# Minibinder design against a DUF1822 family protein

The target is a DUF1822 family protein from Nostocales.

Target sequence: MSNLSSNTSQLQLDYELLSPAAVHLSSEQVIQAVELSNQIFNVSRKWQTYINGLALFAFEEWLKERADTINVQREKCTVLQPALANAIPVVANLQVGEFKVCLIPTGSLYDSEVALPQLVLDLPEYAAHFYVLVEVLEEQASAIISGFISYQQIRENRVRANLQAEADWTYQLPLNWFDYDANNLLLNLRCLEPEAISLPAIPPG

Starting minibinder: GLLELLDEIKNSNDKDKKKIFKKYEDYLVDNIRKAFKKYGFSELIFEYFKKYSKDNPDSAVDFLYHDMQ

A model of the two together, with the target as the first chain:
């Protein structure tokens, strides 16, 4: 094997480290997630708030690095509202241009399913166009935008699979339903019309 | 009053938390509704939380503790 083979392996590794799915979190972002979690009484929910905060900041940073012309606004979501975060499941949502995006923080993707809070599918106010897996590597202050699925695809697959909510107020979504190419998410955010994904109507107040 | 009830639920085991919540549900739900109006949360979120808190009484306790601060 030649020096070219060794050089190719190093270039391939460098390319993987610069993958479009990966993002680094600053100390300030980690501190802010800790501060959000400090307002939560329940230990398990405190951890979920921390992880959802990291996921939110990671996805914002990922968009800033890869789609800086798209307007990004935080939704009214429970991760940023301590009163709600103590009351109902923790949710990290963003408005990305004309699209609503719900984040699903994950650890390992070796499981066959991911838990999604019932409310982010069943409550019109929390329904999103895209549901994005964010693998949070909290000890490394980093994250990977792992995969995504549209509300339309979830709706169609739920009917086909007769998916029911679990007793713990979650849906267990098969990971094989997701698209694992983050570039496809970027393409959708730039090029898709929001009307291509029909969200449930929010009843008048 | 309310603080004593919240303390009782918080300090009980999981089975007793649900029993206590059910016994005082109307009182707890009334206080939750008042707090939701104060924060401007929607009726849909309130109805979701009302059902959710029956299975998860600590969420009602934690919310009301936060509201009382």
């Amino acid at each position: 094997m030649s020096n070219l083979s060794s050089n190719t392996s190093q270039l391939q590794l460098d390319y993987e480290l610069l993958s479009p799915a990966a993002v680094h979190l600053s100390s300030e972002q980690v501190i802010q997630a800790v501060e959000l979690s400090n307002q939560i009484f329940n230990v398990s929910r405190k951890w979920q708030t921390y992880i959802n905060g990291l996921a939110l900041f990671a996805f914002e940073e990922w968009l800033k690095e890869r789609a800086d012309t798209i307007n990004v606004q935080r939704e009214k979501c429970t991760v940023l509202q301590p009163a709600l975060a103590n009351a109902i499941p923790v949710v990290a949502n963003l408005q990305v241009g004309e699209f609503k995006v719900c984040l699903i923080p994950t650890g390992s993707l070796y499981d066959s399913e991911v838990a999604l809070p019932q409310l982010v599918l069943d409550l019109p106010e929390y329904a999103a166009h895209f549901y994005v897996l964010v693998e949070v590597l909290e000890e490394q202050a980093s994250a990977i935008i792992s995969g995504f699925i549209s509300y339309q695809q979830i709706r169609e697959n739920r009917v086909r699979a007769n998916l029911q909510a679990e007793a713990d107020w979650t849906y267990q979504l098969p990971l094989n339903w997701f698209d694992y190419d983050a570039n496809n998410l970027l393409l959708n955010l730039r090029c898709l019309e929001p009307e291509a994904i029909s969200l449930p109507a929010i009843p008048p107040g | 009053g309310l603080l004593e009830l919240l303390d009782e639920i918080k300090n009980s085991n999981d089975k007793d938390k649900k029993k206590i919540f059910k016994k005082y549900e109307d009182y707890l739900v009334d206080n939750i509704r008042k707090a939701f109006k104060k924060y401007g949360f929607s009726e849909l979120i309130f109805e979701y939380f009302k059902k959710y808190s029956k299975d998860n009484p600590d969420s009602a306790v934690d919310f009301l503790y936060h509201d009382m601060q």

Every structure and outcome here reflects how a prediction model sees the interface, and none comes from an experiment.

## Phe36Leu + Ser59Glu

This step is predicted to impair binding severely. In the starting design, binder Phe36 grazes target Leu84, while Ser59 on helix 4 hydrogen-bonds to target Arg45 and rests against Ala87. Glutamate could in principle pair with the arginine, but the variant has no reliable placement on the target, so contacts cannot explain the loss. The starting design remains the template, the best so far and the base for the next step.

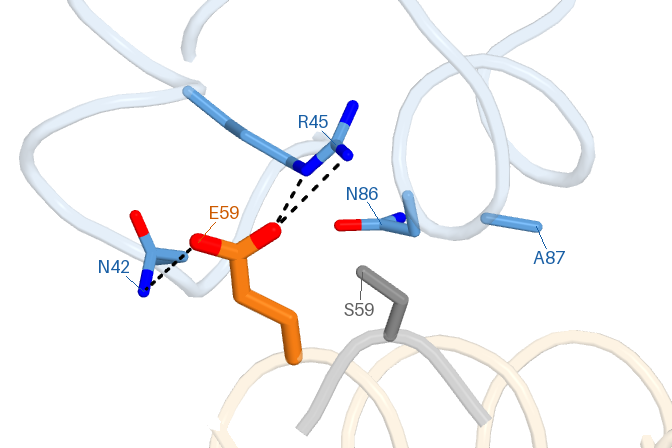
Ser59Glu near target Arg45 and Ala87, with the old side chain in gray, the new one in orange and target residues in blue. Each close-up shows one of several predicted models, with close polar atoms joined by dashes; a bond that most other predictions lack is treated as absent in the text.

## Ser42Arg + Ile45Leu

The pair outperforms the template in silico and is carried forward. Ser42, in a binder loop, hydrogen-bonds to target Glu125; arginine forms a salt bridge there and also reaches the backbone of Pro203 and Gly205. On helix 3, Ile45 lies against target Glu125 and Tyr126, whereas leucine meets Leu84, a plausible partner for a nonpolar side chain. Either replacement could account for the gain.

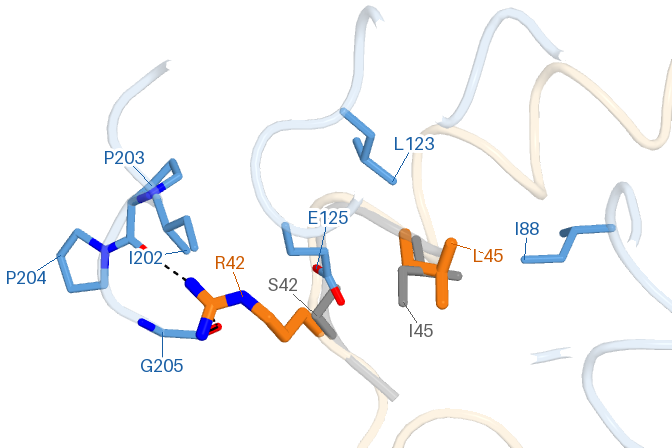
Ser42Arg and Ile45Leu near target Leu123, Glu125, Pro203 and Gly205.

## Phe41Leu + Glu43Asn

These replacements are expected to hurt, and the template stays. Binder position 41 still contacts target Leu84, and position 43 still only skims Gly205. Leucine may cover Leu84 less well than an aromatic ring, but the contacts show no clear cause.

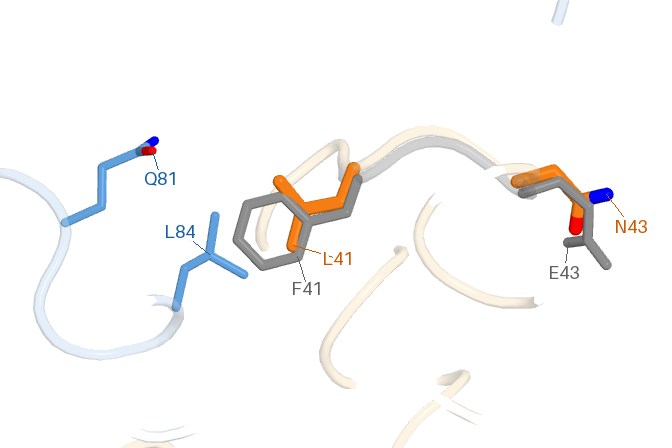
Phe41Leu and Glu43Asn near target Gln81 and Leu84.

## Tyr52Phe + Tyr65Val

Predicted binding is essentially unchanged, so neither replacement is kept. Without its hydroxyl, binder residue 52 loses the hydrogen bond to target Arg45 but stays against Pro89 and Trp169. Val65 touches target Phe41 as the tyrosine does. New contacts elsewhere, including a hydrogen bond from binder Ser59 to the target's Ala87 backbone, may offset the loss.

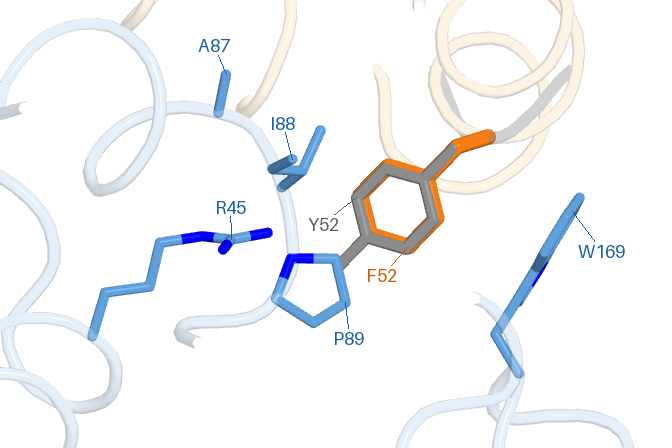
Tyr52Phe among target Arg45, Pro89 and Trp169.

## Arg42Ser + His66Tyr

This combination is predicted to strengthen binding and becomes the template. Binder Ser42 returns to a simple hydrogen bond with target Glu125, giving up the salt bridge and backbone bonds. On helix 4, Tyr66 keeps the histidine's contacts with target Pro82 and Ala83 and extends to Asn86. Binder Phe41 also gains target Ala83, and Leu45 gains Tyr126. The larger ring at 66 may help, and the salt bridge appears dispensable in this setting.

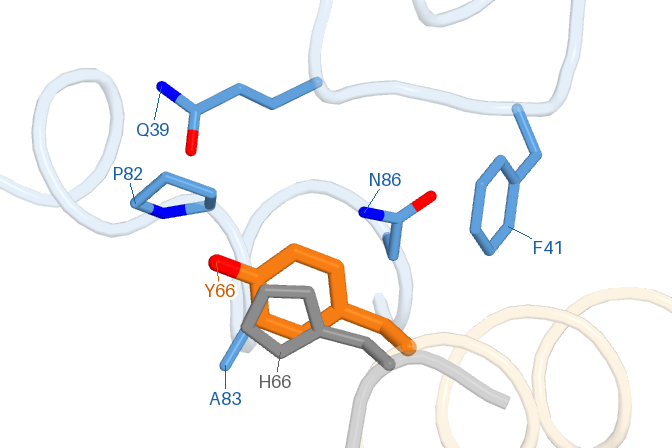
His66Tyr beside target Pro82, Ala83 and Asn86.

## Phe41Leu + Asp62Glu

The variant underperforms by a wide margin in silico and is dropped. Binder Leu41 retains target Leu84 but loses Ala83. The longer Glu62 reaches target Asn42 as well as Phe41, while binder Tyr65 comes away from that target ring. Leucine at 41 has now appeared in two losing pairs, which casts suspicion on it without isolating its effect.

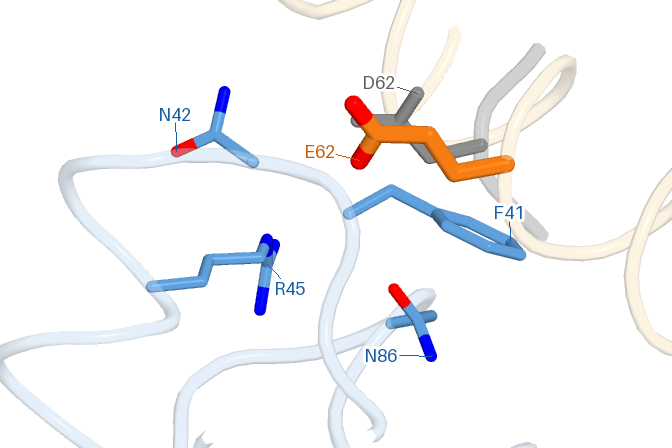
Asp62Glu near target Phe41 and Asn42.

## Asp55Met + Ser59Trp

Together these are predicted to destabilize the complex substantially, and the template is unchanged. Binder Asp55 hydrogen-bonds to target Trp169, whereas methionine finds no lasting contact. Trp59 spreads over target Arg45, Ala87, Ile88 and Pro89 but gives up the serine's hydrogen bond, and binder Tyr52 loses Arg45 and Pro89. The bulky ring may be displacing its neighbor. New contacts from binder Asp62 and Gln69 do not make up the difference.

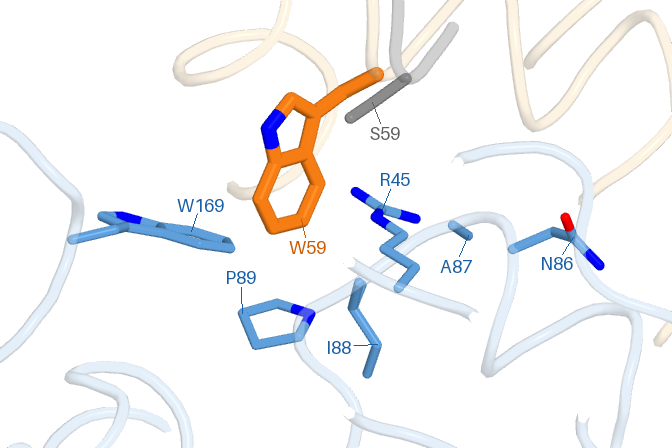
Ser59Trp against target Arg45, Ala87, Ile88 and Pro89.

## Lys51Tyr + Tyr66Gln

Weaker binding is predicted for this pair, which is set aside. Binder Lys51 lies against target Trp169, but tyrosine only brushes it. Gln66 holds on to target Ala83 alone, losing Pro82 and Asn86. Both sites thus give up packing, and either may be responsible.

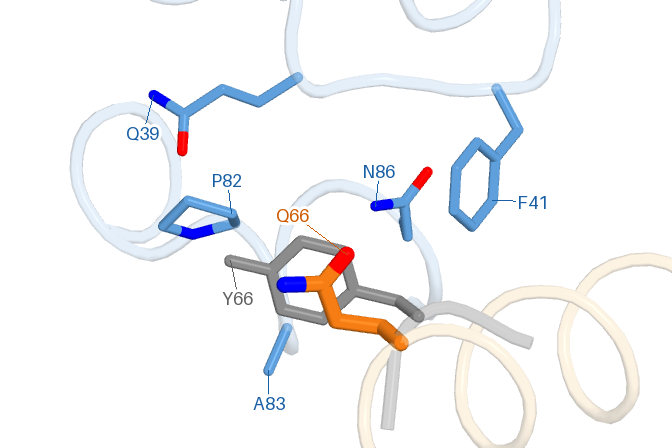
Tyr66Gln near target Pro82, Ala83 and Asn86.

## Glu43Asp + Asp62Thr

This step is expected to hurt and is not adopted. Binder position 43 stays at the fringe near target Gly205, and Thr62 adds target Asn86 to its contact with Phe41. The losses occur elsewhere: binder Leu45 leaves target Leu84 and Leu123, and Tyr52 loses its bond to Arg45. A small shift in how the binder sits could outweigh the local gain.

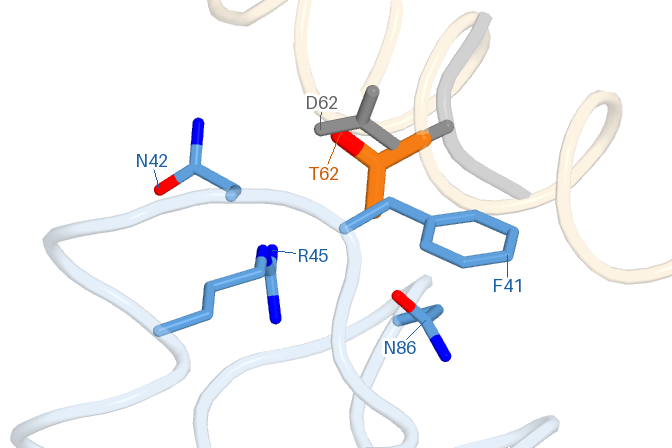
Asp62Thr near target Phe41 and Asn86.

## Leu45Gly + Tyr66Phe

A large drop in binding is predicted, so the template stands. Binder Leu45 contacts target Leu84, Leu123 and Tyr126, while glycine hardly reaches Leu123 and Glu125. Phe66 keeps target Pro82 and Ala83 but loses Asn86. Glycine is the likelier cause, since it leaves a hydrophobic patch uncovered and tends to loosen helices.

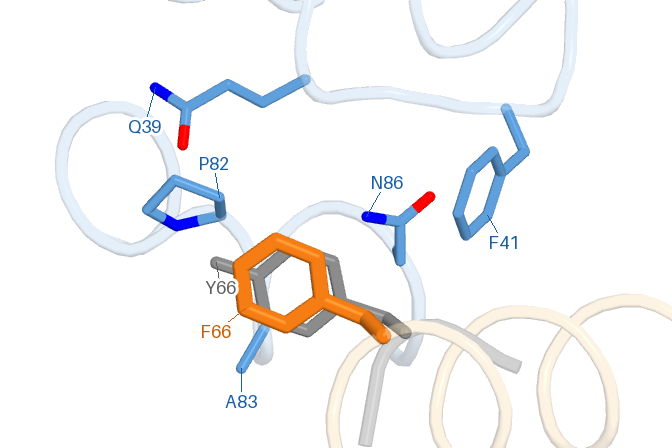
Tyr66Phe beside target Pro82, Ala83 and Asn86.

## Asp14Pro + Phe49Thr

These replacements are predicted to improve binding, and both enter the template. Binder position 14, in helix 2, has no stable target contact with either residue. On helix 3, Thr49 keeps target Ile88 but loses the phenylalanine's contact with Ala87, and binder Phe41 loses Ala83. The contacts do not explain the gain. A smaller residue at 49 might let the helix settle, or proline might affect the binder's own fold.

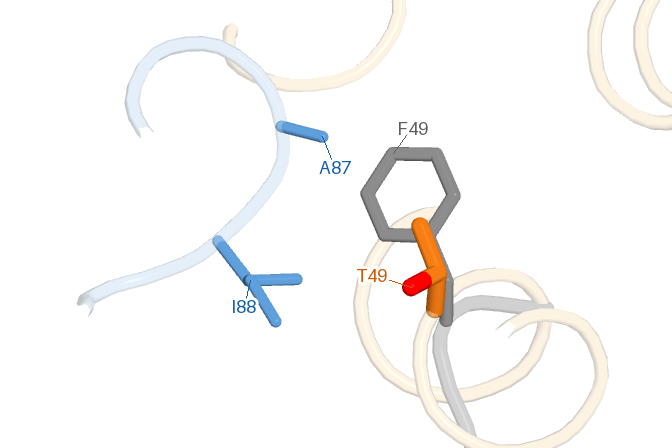
Phe49Thr next to target Ala87 and Ile88.

## Ser42Arg + Glu43Tyr

In silico, this variant underperforms badly and is discarded. This time binder Arg42 only leans on target Glu125, with no salt bridge to replace the serine's hydrogen bond, and Tyr43 has no consistent partner. Binder Leu45 also loses target Leu84, and Tyr48 loses its hydrogen bond to the Leu119 backbone. What arginine contributes at 42 seems to depend on the surrounding sequence.

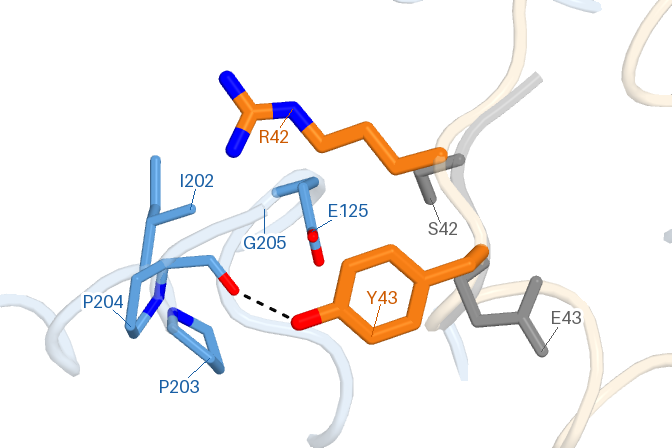
Ser42Arg and Glu43Tyr near target Glu125, Pro203 and Gly205.

## Tyr65Lys + Tyr66Lys

The two lysines are predicted to weaken binding and are not retained. Binder Lys65 still touches target Phe41. Lys66 keeps target Pro82 and Ala83 and trades Asn86 for a hydrogen bond to Gln39. Binder Phe36, Tyr52 and Ser59 gain contacts, but Tyr48 loses its bond to the target's Leu119 backbone. Flexible, charged chains may cover this surface less effectively than rings.

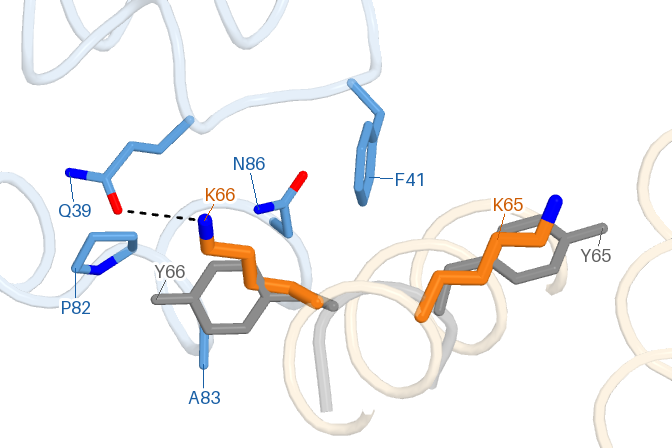
Tyr65Lys and Tyr66Lys near target Gln39, Phe41, Pro82 and Ala83.

## Phe36Trp + Lys51Trp

This pair performs on a par with the template in silico and does not replace it. Binder Trp36 makes fuller contact with target Leu84 than phenylalanine does, Trp51 takes the lysine's place against Trp169, and Ser59 picks up Ala87. The extra bulk appears to be tolerated, with no net benefit.

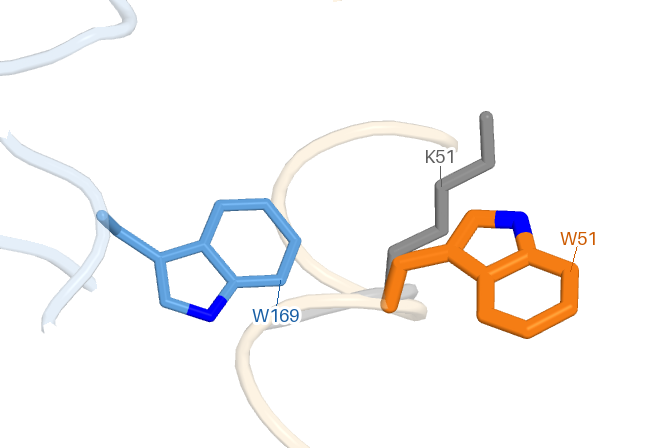
Lys51Trp beside target Trp169.

## Tyr48Pro + Tyr66Arg

These changes are predicted to destabilize the complex severely, leaving the template in place. Binder Tyr48 sits among target Ile88, Gln118, Leu119, Leu123 and Trp169 and hydrogen-bonds to the Leu119 backbone, while Tyr66 covers Pro82, Ala83 and Asn86. No dependable bound arrangement emerges for the variant. Proline probably both empties the site at 48 and disrupts helix 3, though the arginine may contribute.

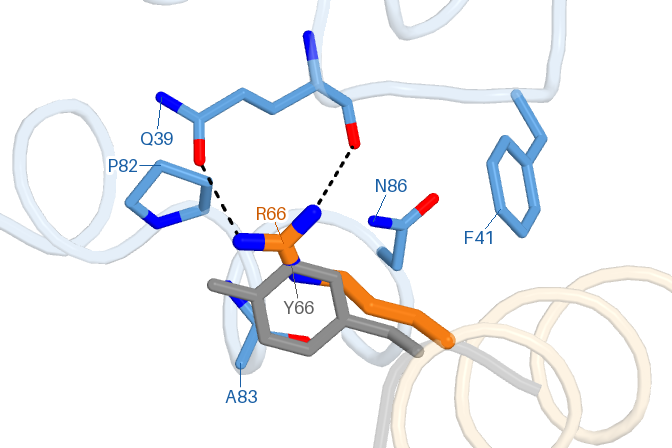
Tyr66Arg with target Pro82, Ala83 and Asn86.

## Phe41Tyr + Tyr66Phe

No appreciable change in binding is predicted, and the template is kept. Binder Tyr41 stays on target Leu84 and adds a hydrogen bond to Gln81, while Phe66 again keeps Pro82 and Ala83 but loses Asn86. The effects could cancel, or both could be small. Phenylalanine being tolerated here supports glycine as the main problem in Leu45Gly + Tyr66Phe.

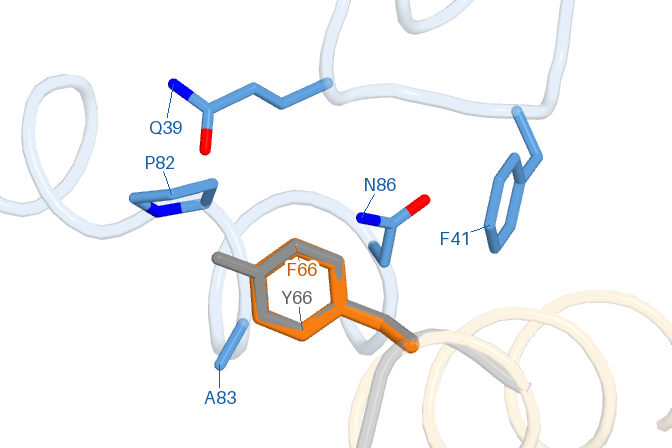
Tyr66Phe near target Pro82, Ala83 and Asn86.

## Lys51Phe + Tyr66Glu

This step is expected to hurt considerably and is not carried forward. Binder Phe51 makes only glancing contact with target Trp169, and Glu66 keeps Pro82 and Ala83 but loses Asn86. Binder Tyr52 and Ser59 gain target Ala87, yet Tyr48 loses both Leu123 and its bond to the Leu119 backbone. That loosening, along with a charge beside nonpolar residues, may explain the drop.

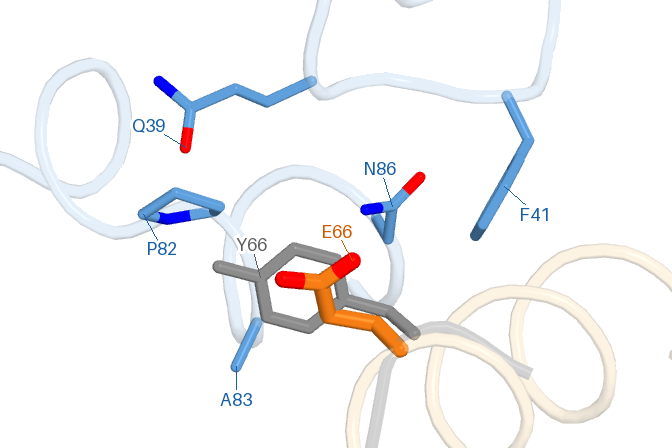
Tyr66Glu near target Pro82, Ala83 and Asn86.

## The resulting design

The best design is the last template, which differs from the start by Asp14Pro + Ile45Leu + Phe49Thr + His66Tyr. It far outperforms the starting design in silico, and its interface is predicted with confidence.

Final sequence: GLLELLDEIKNSNPKDKKKIFKKYEDYLVDNIRKAFKKYGFSELLFEYTKKYSKDNPDSAVDFLYYDMQ

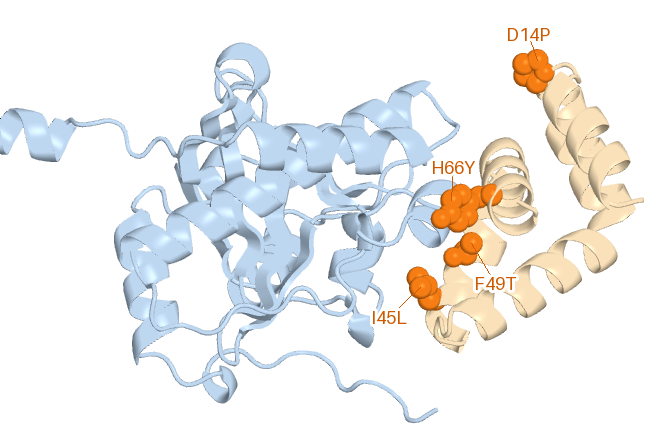
The whole final complex, with the target in pale blue, the binder in pale orange and side chains that differ from the start as orange spheres.

## What this target wants from a binder

The predictions favor hydrophobic coverage from helix 3, supported by hydrogen bonds. Since replacements come in pairs, preferences at individual positions are inferences. Binder Tyr48 occupies the site around target Ile88, Leu119, Leu123 and Trp169, and several losing variants lack its bond to the Leu119 backbone. Leu45 suits the patch of target Leu84, Leu123 and Tyr126. Position 52 carries a ring against target Pro89 and Trp169, with the hydroxyl apparently optional, while a small threonine suffices at 49.

Around this core, the models favor aromatic residues at binder position 41, on target Leu84, and at 66, over Pro82 and Ala83. Lysine or tryptophan at 51 maintains contact with target Trp169. Short polar side chains do well at the other sites: binder Ser42 by target Glu125, Asp55 by Trp169, Ser59 by Arg45 and Asp62 by Phe41.

The predictions argue against glycine at 45, proline at 48, leucine at 41, larger residues at 59, and charged residues or glutamine at 66. Added contacts alone are a poor guide, especially when they come at the expense of those made by binder Leu45, Tyr48 or Tyr52.